# Interface mutations in a minibinder designed against a dioxygenase LigA domain

A helical leucine, ringed by binder phenylalanines in the starting model, marked the center of the target site. The target was a bacterial protein containing the LigA subunit domain of the extradiol ring-cleavage dioxygenase LigAB, and the design was a 94-residue minibinder. All structures and effects on binding were computed, and none was tested experimentally.

Target sequence: MSQYQLSRLLRDIARDAETARRCHTELPAVLENYNLDEAEKDAVKNWSIPALYDMGINPLLLLTSSMAMGTDIRAYSAALKEKRSS

Starting binder sequence: SILEKVEALIEIVEILIKIVEEYEFFGKGDPEEFKEFFKEFLIRVYEKYREVLSPKSVEKILEGVEKNPEELLKALKKLLKKLKEKEKEVRKNQ

Predicted complex (target, then binder):
């Protein structure tokens, strides 16, 4: 259930630069529009690539939303590489 | 620098190859949504990396997206090979 709302947030981030900007400047206000649980909110607040991946987010959606948030591609790769090595 | 851009682009292409290889896009959701996201992302990648990414390579990848995952993967792997050759050339000239 929460995955649908989390995916909706990430799609909005990937497709709307204003939403991505607001996630950096007023994240609590953005999150009011989505019905997320505390784990999901924490993953978004910290932009935890491993946590979002473990929640079952579409890998392309995770990549595109991460790039929209300004994530360095080498950090993205390192985060997922560390996850798989365990 | 040009080397930094080539290295970053290699990483992006390697991630895309892994996504295509490991993800069953046509059996898990909207294939048209996947295509739209991929095309939008690819255009942004081209805009940022146009100094080291040819329009022809982008065209081949877009054609692959419309055809099937095997053709997409082939186009991505071909680009990866070209980028690794470019990286070697750039390093030799430094």
């Amino acid at each position: 259930m929460s995955q649908y709302q989390l995916s909706r947030l990430l799609r909005d981030i990937a497709r709307d630069a204003e939403t991505a900007r607001r996630c950096h400047t007023e994240l609590p206000a953005v999150l009011e529009n989505y019905n997320l649980d505390e784990a999901e909110k924490d993953a978004v607040k910290n932009w935890s690539i491993p946590a979002l991946y473990d929640m079952g987010i579409n890998p392309l959606l995770l990549l595109t939303s991460s790039m929209a948030m300004g994530t360095d591609i080498r950090a993205y790769s390192a985060a997922l590489k560390e996850k798989r090595s365990s | 620098s040009i080397l930094e851009k080539v290295e970053a682009l290699i990483e992006i292409v390697e991630i895309l190859i892994k996504i295509v290889e490991e993800y069953e896009f046509f059996g898990k959701g909207d294939p048209e949504e996947f295509k739209e996201f991929f095309k939008e992302f690819l255009i942004r990648v081209y805009e940022k990396y146009r100094e080291v990414l040819s329009p022809k390579s982008v065209e081949k990848i877009l054609e692959g997206v419309e055809k099937n995952p095997e053709e997409l993967l082939k186009a991505l792997k071909k680009l990866l090979k070209k980028l690794k050759e470019k990286e070697k050339e750039v390093r030799k000239n430094q």

That leucine, target L60, belonged to a hydrophobic patch with P59, L61, L63, M67 and I73, bordered by R11, R15 and R84. Binder helix 1 ran from target I73 toward P59, while helix 2 covered L60 and reached R11 and R15. Each round mutated the best design so far, called the parent, and was judged against it.

## Round 1: E22Q

E22Q removed the charge from a helix 1 glutamate that had no persistent contact with the target. The binder with E22Q was predicted to match the parent, which was retained. Q22 also stayed clear of the target, probably explaining the lack of effect.

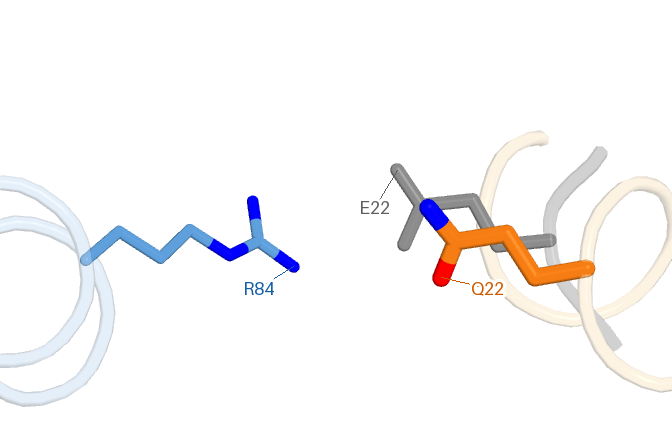
E22Q with target R84, showing the old side chain in gray, the new one in orange and the target residue in blue. Dashes in these pictures mark polar contacts in a single prediction; the discussion ignores those that don't recur across predictions.

## Round 2: K18W

K18W replaced a helix 1 lysine that lay near the like charge of target R84. Relative to the parent, the mutation seemed to favor complex formation in the model, and it was carried forward. W18 rested against target Y53, L80 and R84. The gain plausibly came from relieving repulsion while adding a broad indole ring, which suits both hydrophobic side chains and arginine.

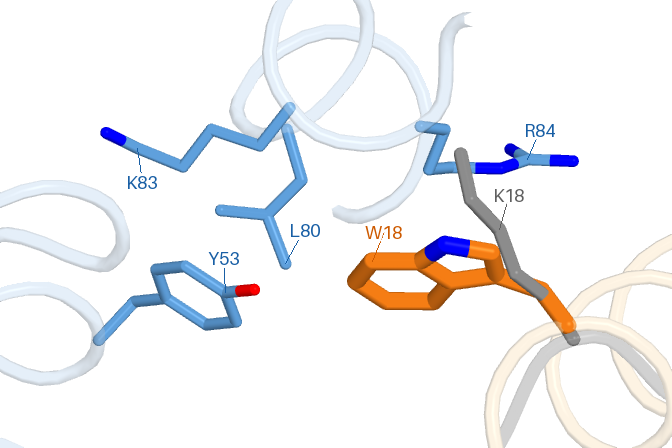
K18W with target Y53, L80, K83 and R84.

## Round 3: A8K

A8K put a long, charged side chain on helix 1, where alanine had only grazed target I73 and R74. Our model estimated that it greatly diminished binding, and it was discarded. No reliable complex emerged, so crowding and repulsion from target R74 remained only possible causes.

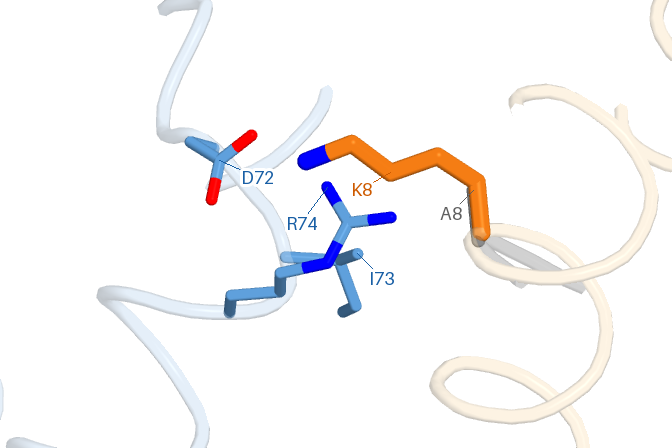
A8K, superimposed on the parent's pose, with target D72, I73 and R74.

## Round 4: I12V

I12V shortened a helix 1 side chain that touched target M67 and I73. Here the mutation lowered predicted binding and was dropped. V12 kept I73 but no longer reached M67, suggesting that valine underfilled the space. Binder F37 also shifted from target A14 and T64 toward R11.

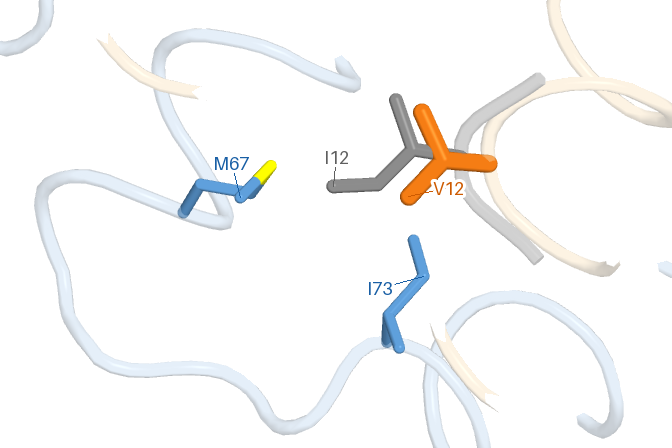
I12V with target M67 and I73.

## Round 5: E11F

E11F replaced a helix 1 glutamate that lay against target I73 and hydrogen-bonded to S77. Binding after E11F was tentatively predicted to be much reduced, and the parent stood. The variant could not be placed on the target with confidence. A rigid aromatic ring may have fitted poorly here, offering nothing to offset the lost hydrogen bond.

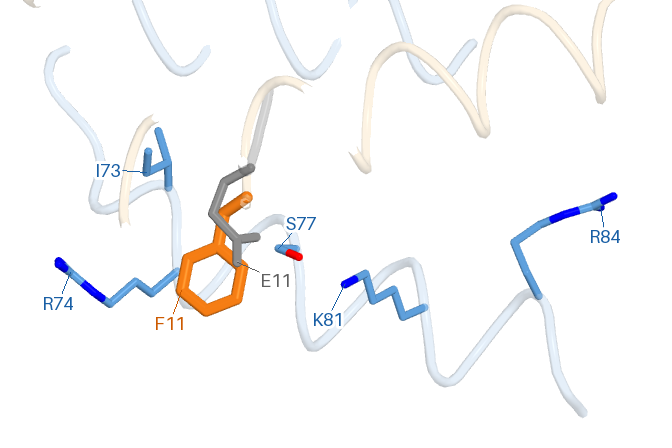
E11F with target I73, R74, S77, K81 and R84.

## Round 6: F41I

F41I removed a helix 2 ring that covered target L63, T64 and M67. The binder with F41I underperformed the parent in the predictions and was set aside. I41 touched target L60 instead, while binder I12 lost target M67 and binder F37 lost target A14 and T64. The shorter, branched side chain apparently could not span the same surface.

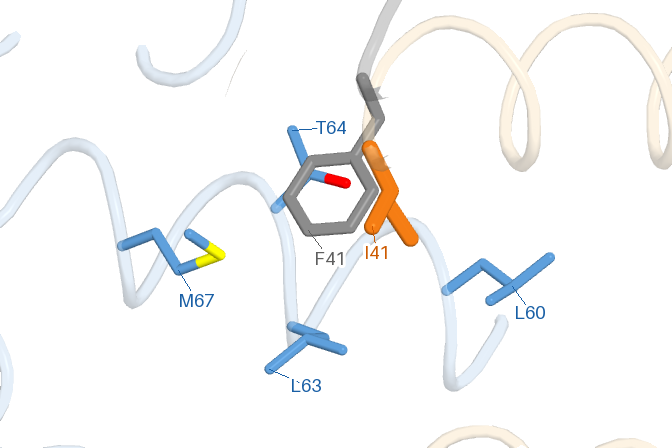
F41I with target L60, L63, T64 and M67.

## Round 7: W18Y

W18Y substituted a phenol for the indole lying against target Y53, L80 and R84. Relative to the parent, it seemed to disfavor modeled complex formation, so tryptophan stayed. Y18 retained only R84, and a new hydrogen bond from binder Y23 to target Y53 came with lost packing at binder I12 and F37. The smaller ring probably covered too little of this edge of the site.

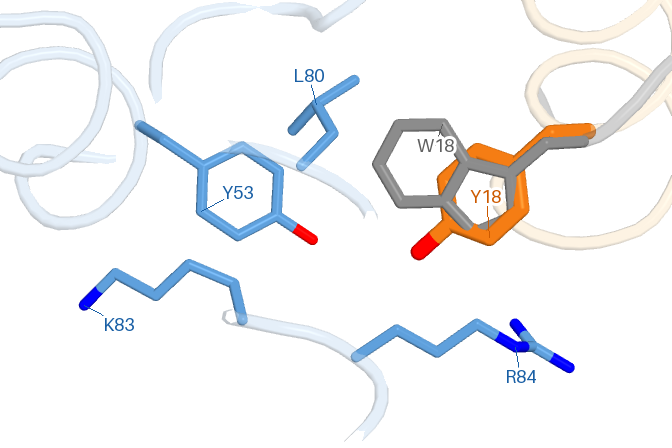
W18Y with target Y53, L80, K83 and R84.

## Round 8: F37Y

F37Y added a hydroxyl to the helix 2 ring that contacted target A14, R15, L60, L61 and T64. Our model estimated that this diminished binding, and it was not kept. Y37 hydrogen-bonded to target R11 and lay against R11, N58, L60 and L61, leaving A14, R15 and T64. Binder I12 and I15 lost target M67 and L63, respectively, so accommodating the longer side chain may have disturbed packing elsewhere.

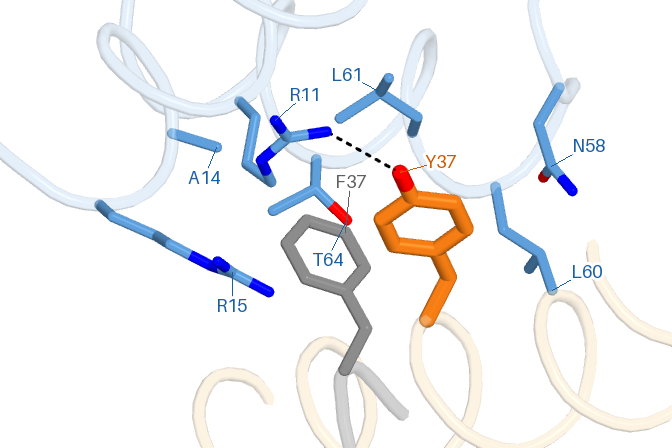
F37Y with target R11, A14, R15, N58, L60, L61 and T64.

## Round 9: F38M

F38M exchanged a helix 2 ring resting on target L60 for a flexible thioether. Here the mutation lowered computed binding and was rejected. M38 still touched L60, and binder E36 gained a salt bridge to target R15, but binder I15 lost target L63 and binder F37 moved from target A14 and T64 toward R11. The ring at position 38 may have helped hold its neighbors in place.

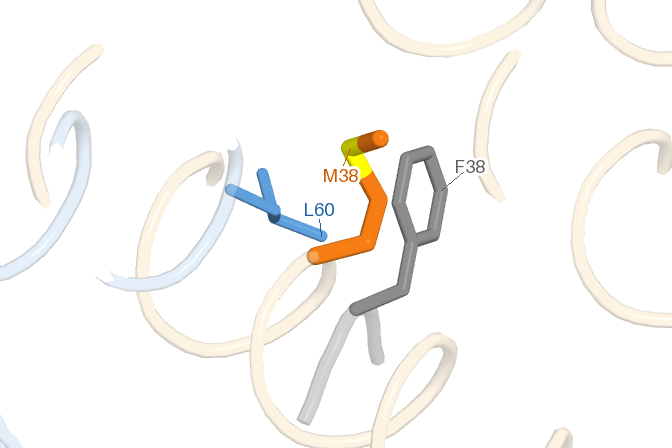
F38M with target L60.

## Round 10: I19E

I19E introduced a carboxylate where helix 1 met target P59 and L60. Predicted binding after I19E was, tentatively, far weaker, and isoleucine was retained. The model found no dependable binding mode, consistent with the cost of burying a charge against nonpolar side chains.

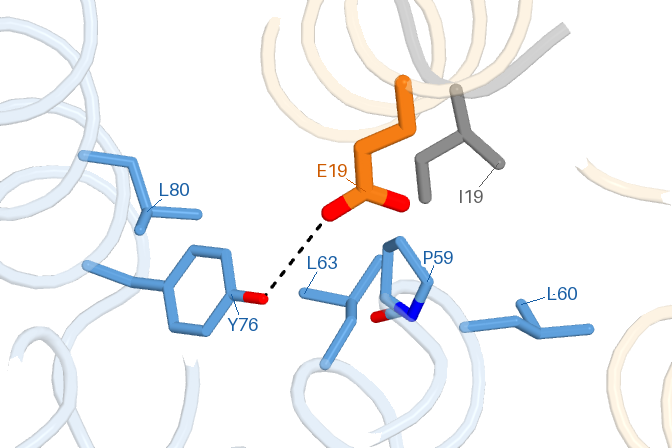
I19E with target P59, L60, L63, Y76 and L80.

## Round 11: I12W

I12W enlarged the side chain facing target M67 and I73. The binder with I12W was predicted to underperform the parent by a wide margin and was discarded. Its placement on the target was uncertain. Together with I12V, the result suggested a space that fitted isoleucine, with valine too small and tryptophan too bulky.

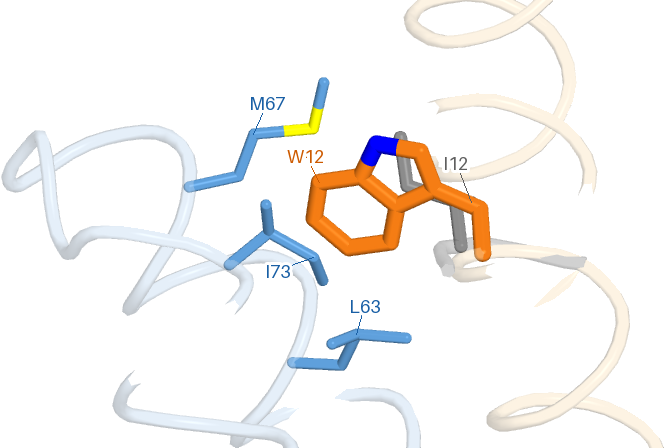
I12W with target L63, M67 and I73.

## Round 12: F41M and R44E

On helix 2, F41M replaced the ring over target L63, T64 and M67, and R44E reversed the charge of a residue that brushed target A14. Relative to the parent, the pair seemed to disfavor complex formation in the model, and neither was kept. M41 held only T64, and E44 lightly touched A14 and T64. Binder I12 lost target M67, while binder F37 traded target A14 and R15 for R11. Reduced coverage at position 41 would agree with F41I, but the two mutations' effects could not be separated.

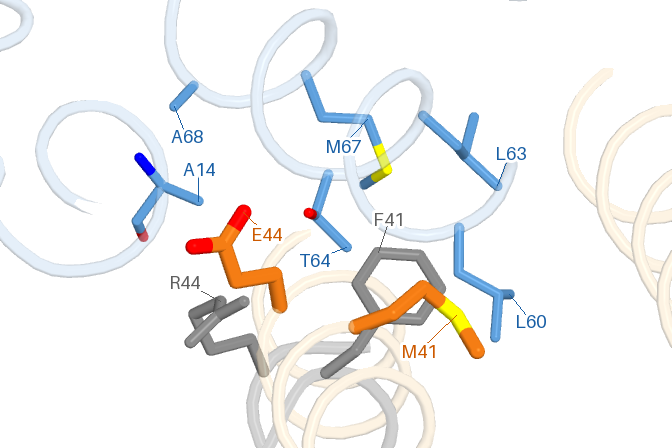
F41M and R44E with target A14, L60, L63, T64, M67 and A68.

## Round 13: W18F

W18F put a smaller, wholly nonpolar ring in place of the indole contacting target Y53, L80 and R84. Our model estimated that it sharply diminished binding, and the parent stood. No trustworthy complex was available to explain the size of the loss. Because tyrosine had cost less, a polar group may have mattered here alongside ring size.

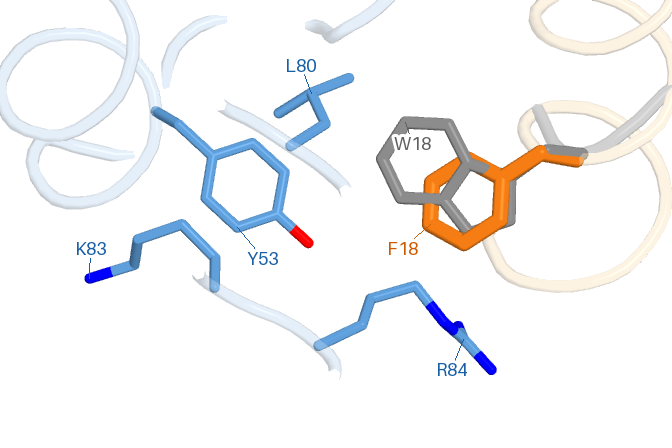
W18F with target Y53, L80, K83 and R84.

## Round 14: F37E

F37E substituted an acid for the ring touching target A14, R15, L60, L61 and T64. Here the mutation kept predicted binding about steady, and the parent was retained. E37 formed a salt bridge with target R11 and still touched L60. Binder E11 gained a salt bridge to target R84 and binder W18 reached target P59, although helix 1 lost contacts with target L63 and M67. New charge pairing may have balanced the lost packing, indicating that position 37 did not require a hydrophobic ring.

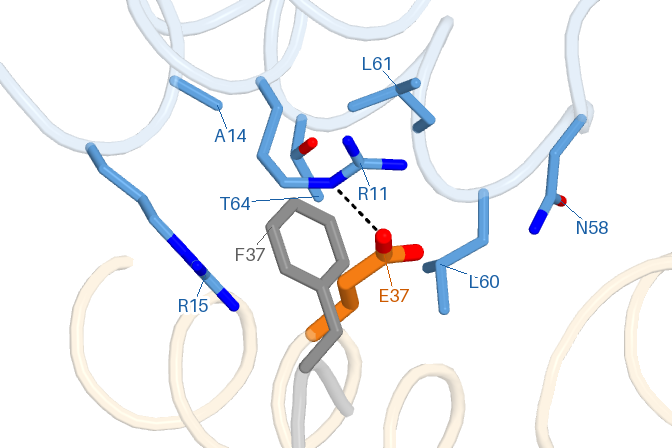
F37E with target R11, A14, R15, N58, L60, L61 and T64.

## Round 15: W18L

W18L placed an aliphatic side chain where tryptophan had met target Y53, L80 and R84. Binding after W18L was provisionally estimated to be greatly reduced, and the mutation was dropped. The model gave no convincing bound arrangement. Like phenylalanine, leucine lacked both the breadth and the polar NH of indole, so hydrophobicity alone appeared insufficient.

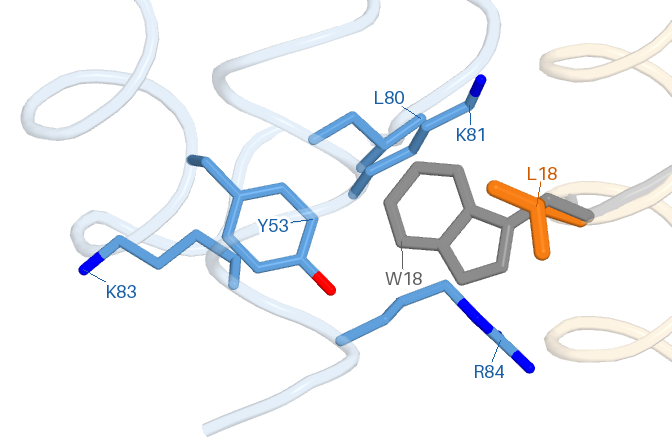
W18L with target Y53, L80, K81, K83 and R84.

## Round 16: E11L and F37H

E11L replaced the helix 1 glutamate that touched target I73 and hydrogen-bonded to S77, and F37H replaced the helix 2 ring against target A14, R15, L60, L61 and T64. The binder with both mutations was predicted to far outbind the parent and became the new parent.

L11 lay against target I73, R74 and S77. H37 kept target L60, L61 and T64 and added a hydrogen bond to T64. Leucine may have fitted where the bulkier phenylalanine had not, and histidine may have combined ring packing with a well-placed polar group. Neither was tested alone, so the gain could be assigned only to the pair.

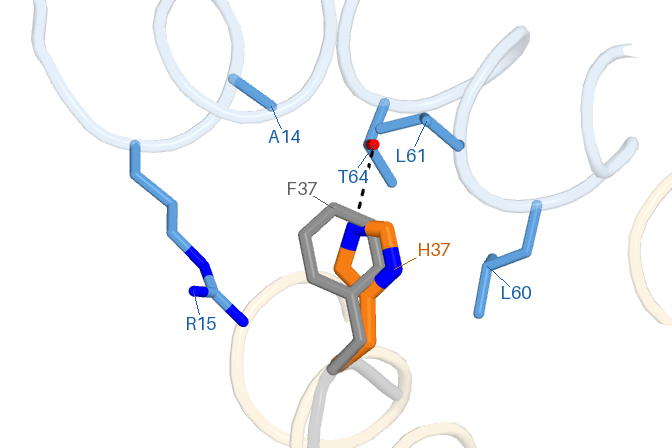
F37H with target A14, R15, L60, L61 and T64.

## Round 17: I15N

I15N put a polar amide on helix 1, where isoleucine had contacted target L63, I73, Y76 and S77. Relative to the parent, it seemed to favor modeled complex formation and was carried forward. N15 stayed against target Y76 and hydrogen-bonded to S77 and R84, while binder W18 lost target Y53. Satisfying polar groups at the border of the hydrophobic patch probably outweighed the lost packing.

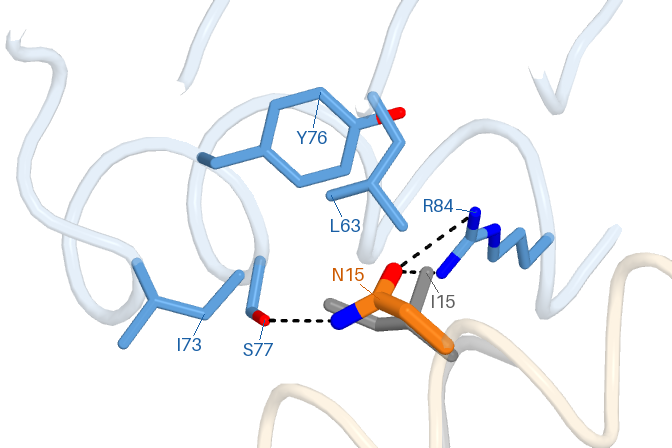
I15N with target L63, I73, Y76, S77 and R84.

## Round 18: I19P

I19P replaced the helix 1 isoleucine that now touched target P59, L60 and L63. Our model estimated that it severely diminished binding, and it was rejected. P19 kept only P59, and binder H37 lost target L61, although binder N15 and W18 gained target L63 and Y53, respectively. As with I19E, losing hydrophobic coverage was a likely cause, and proline may also have strained the helix.

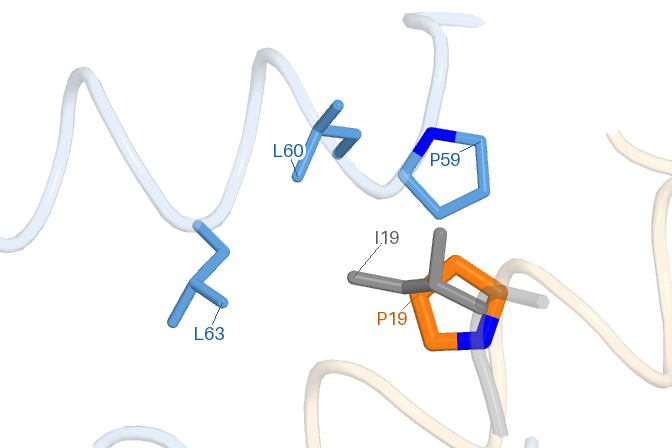
I19P with target P59, L60 and L63.

## Round 19: I17V

I17V trimmed a helix 1 residue with no lasting target contact. Here the mutation left computed binding essentially steady and was not adopted. V17 likewise made no stable contact, so the position probably contributed little to the interface.

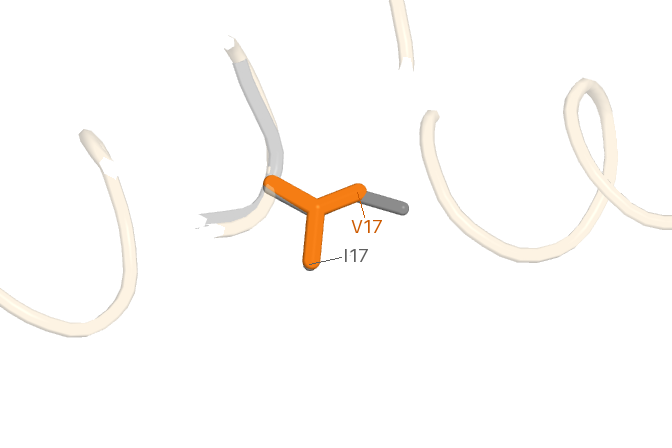
I17V, with no target residue near enough to be drawn.

## The final design and the preferences of the site

The best design was the product of round 17, carrying E11L, I15N, K18W and F37H. It was predicted to bind far better than the starting design, with a confidently modeled interface.

Final binder sequence: SILEKVEALILIVENLIWIVEEYEFFGKGDPEEFKEHFKEFLIRVYEKYREVLSPKSVEKILEGVEKNPEELLKALKKLLKKLKEKEKEVRKNQ

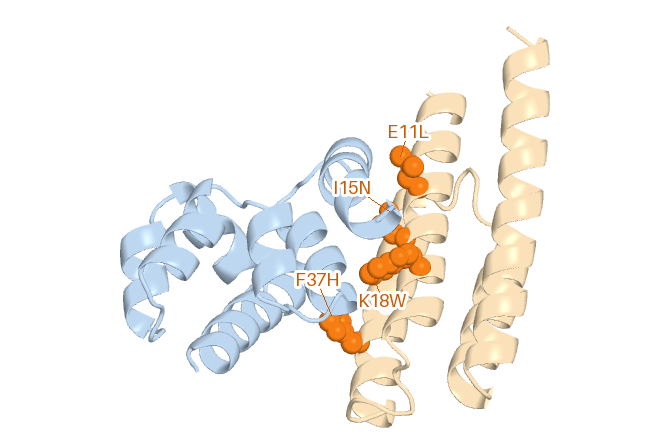
The final complex, with the target in pale blue, the binder in pale orange and side chains that differ from the start as orange spheres.

The predictions favored a hydrophobic center, with binder I19 on target P59, L60 and L63, binder F34 and F38 on L60, and binder F41 across L63, T64 and M67. Isoleucine was preferred at position 12, facing target I73. Leucine at 11, against target I73 and R74, and histidine at 37, hydrogen-bonded to target T64, were favored as a pair.

At the border, the predictions favored asparagine at 15 for hydrogen bonds to target S77 and R84, and tryptophan at 18, which ended against target P59 and R84. Binder Y23 hydrogen-bonded to target N58, binder E33 paired with target R11, and binder E40 with R11 and R15, although these positions, like 34, were never varied.

The predictions argued against lysine at 8, phenylalanine at 11, valine or tryptophan at 12, smaller side chains at 18, glutamate or proline at 19, tyrosine at 37, and loss of the rings at 38 and 41. Overall, they favored closely fitted nonpolar side chains around target L60, with hydrogen-bonding partners and a broad indole at the edges of the patch.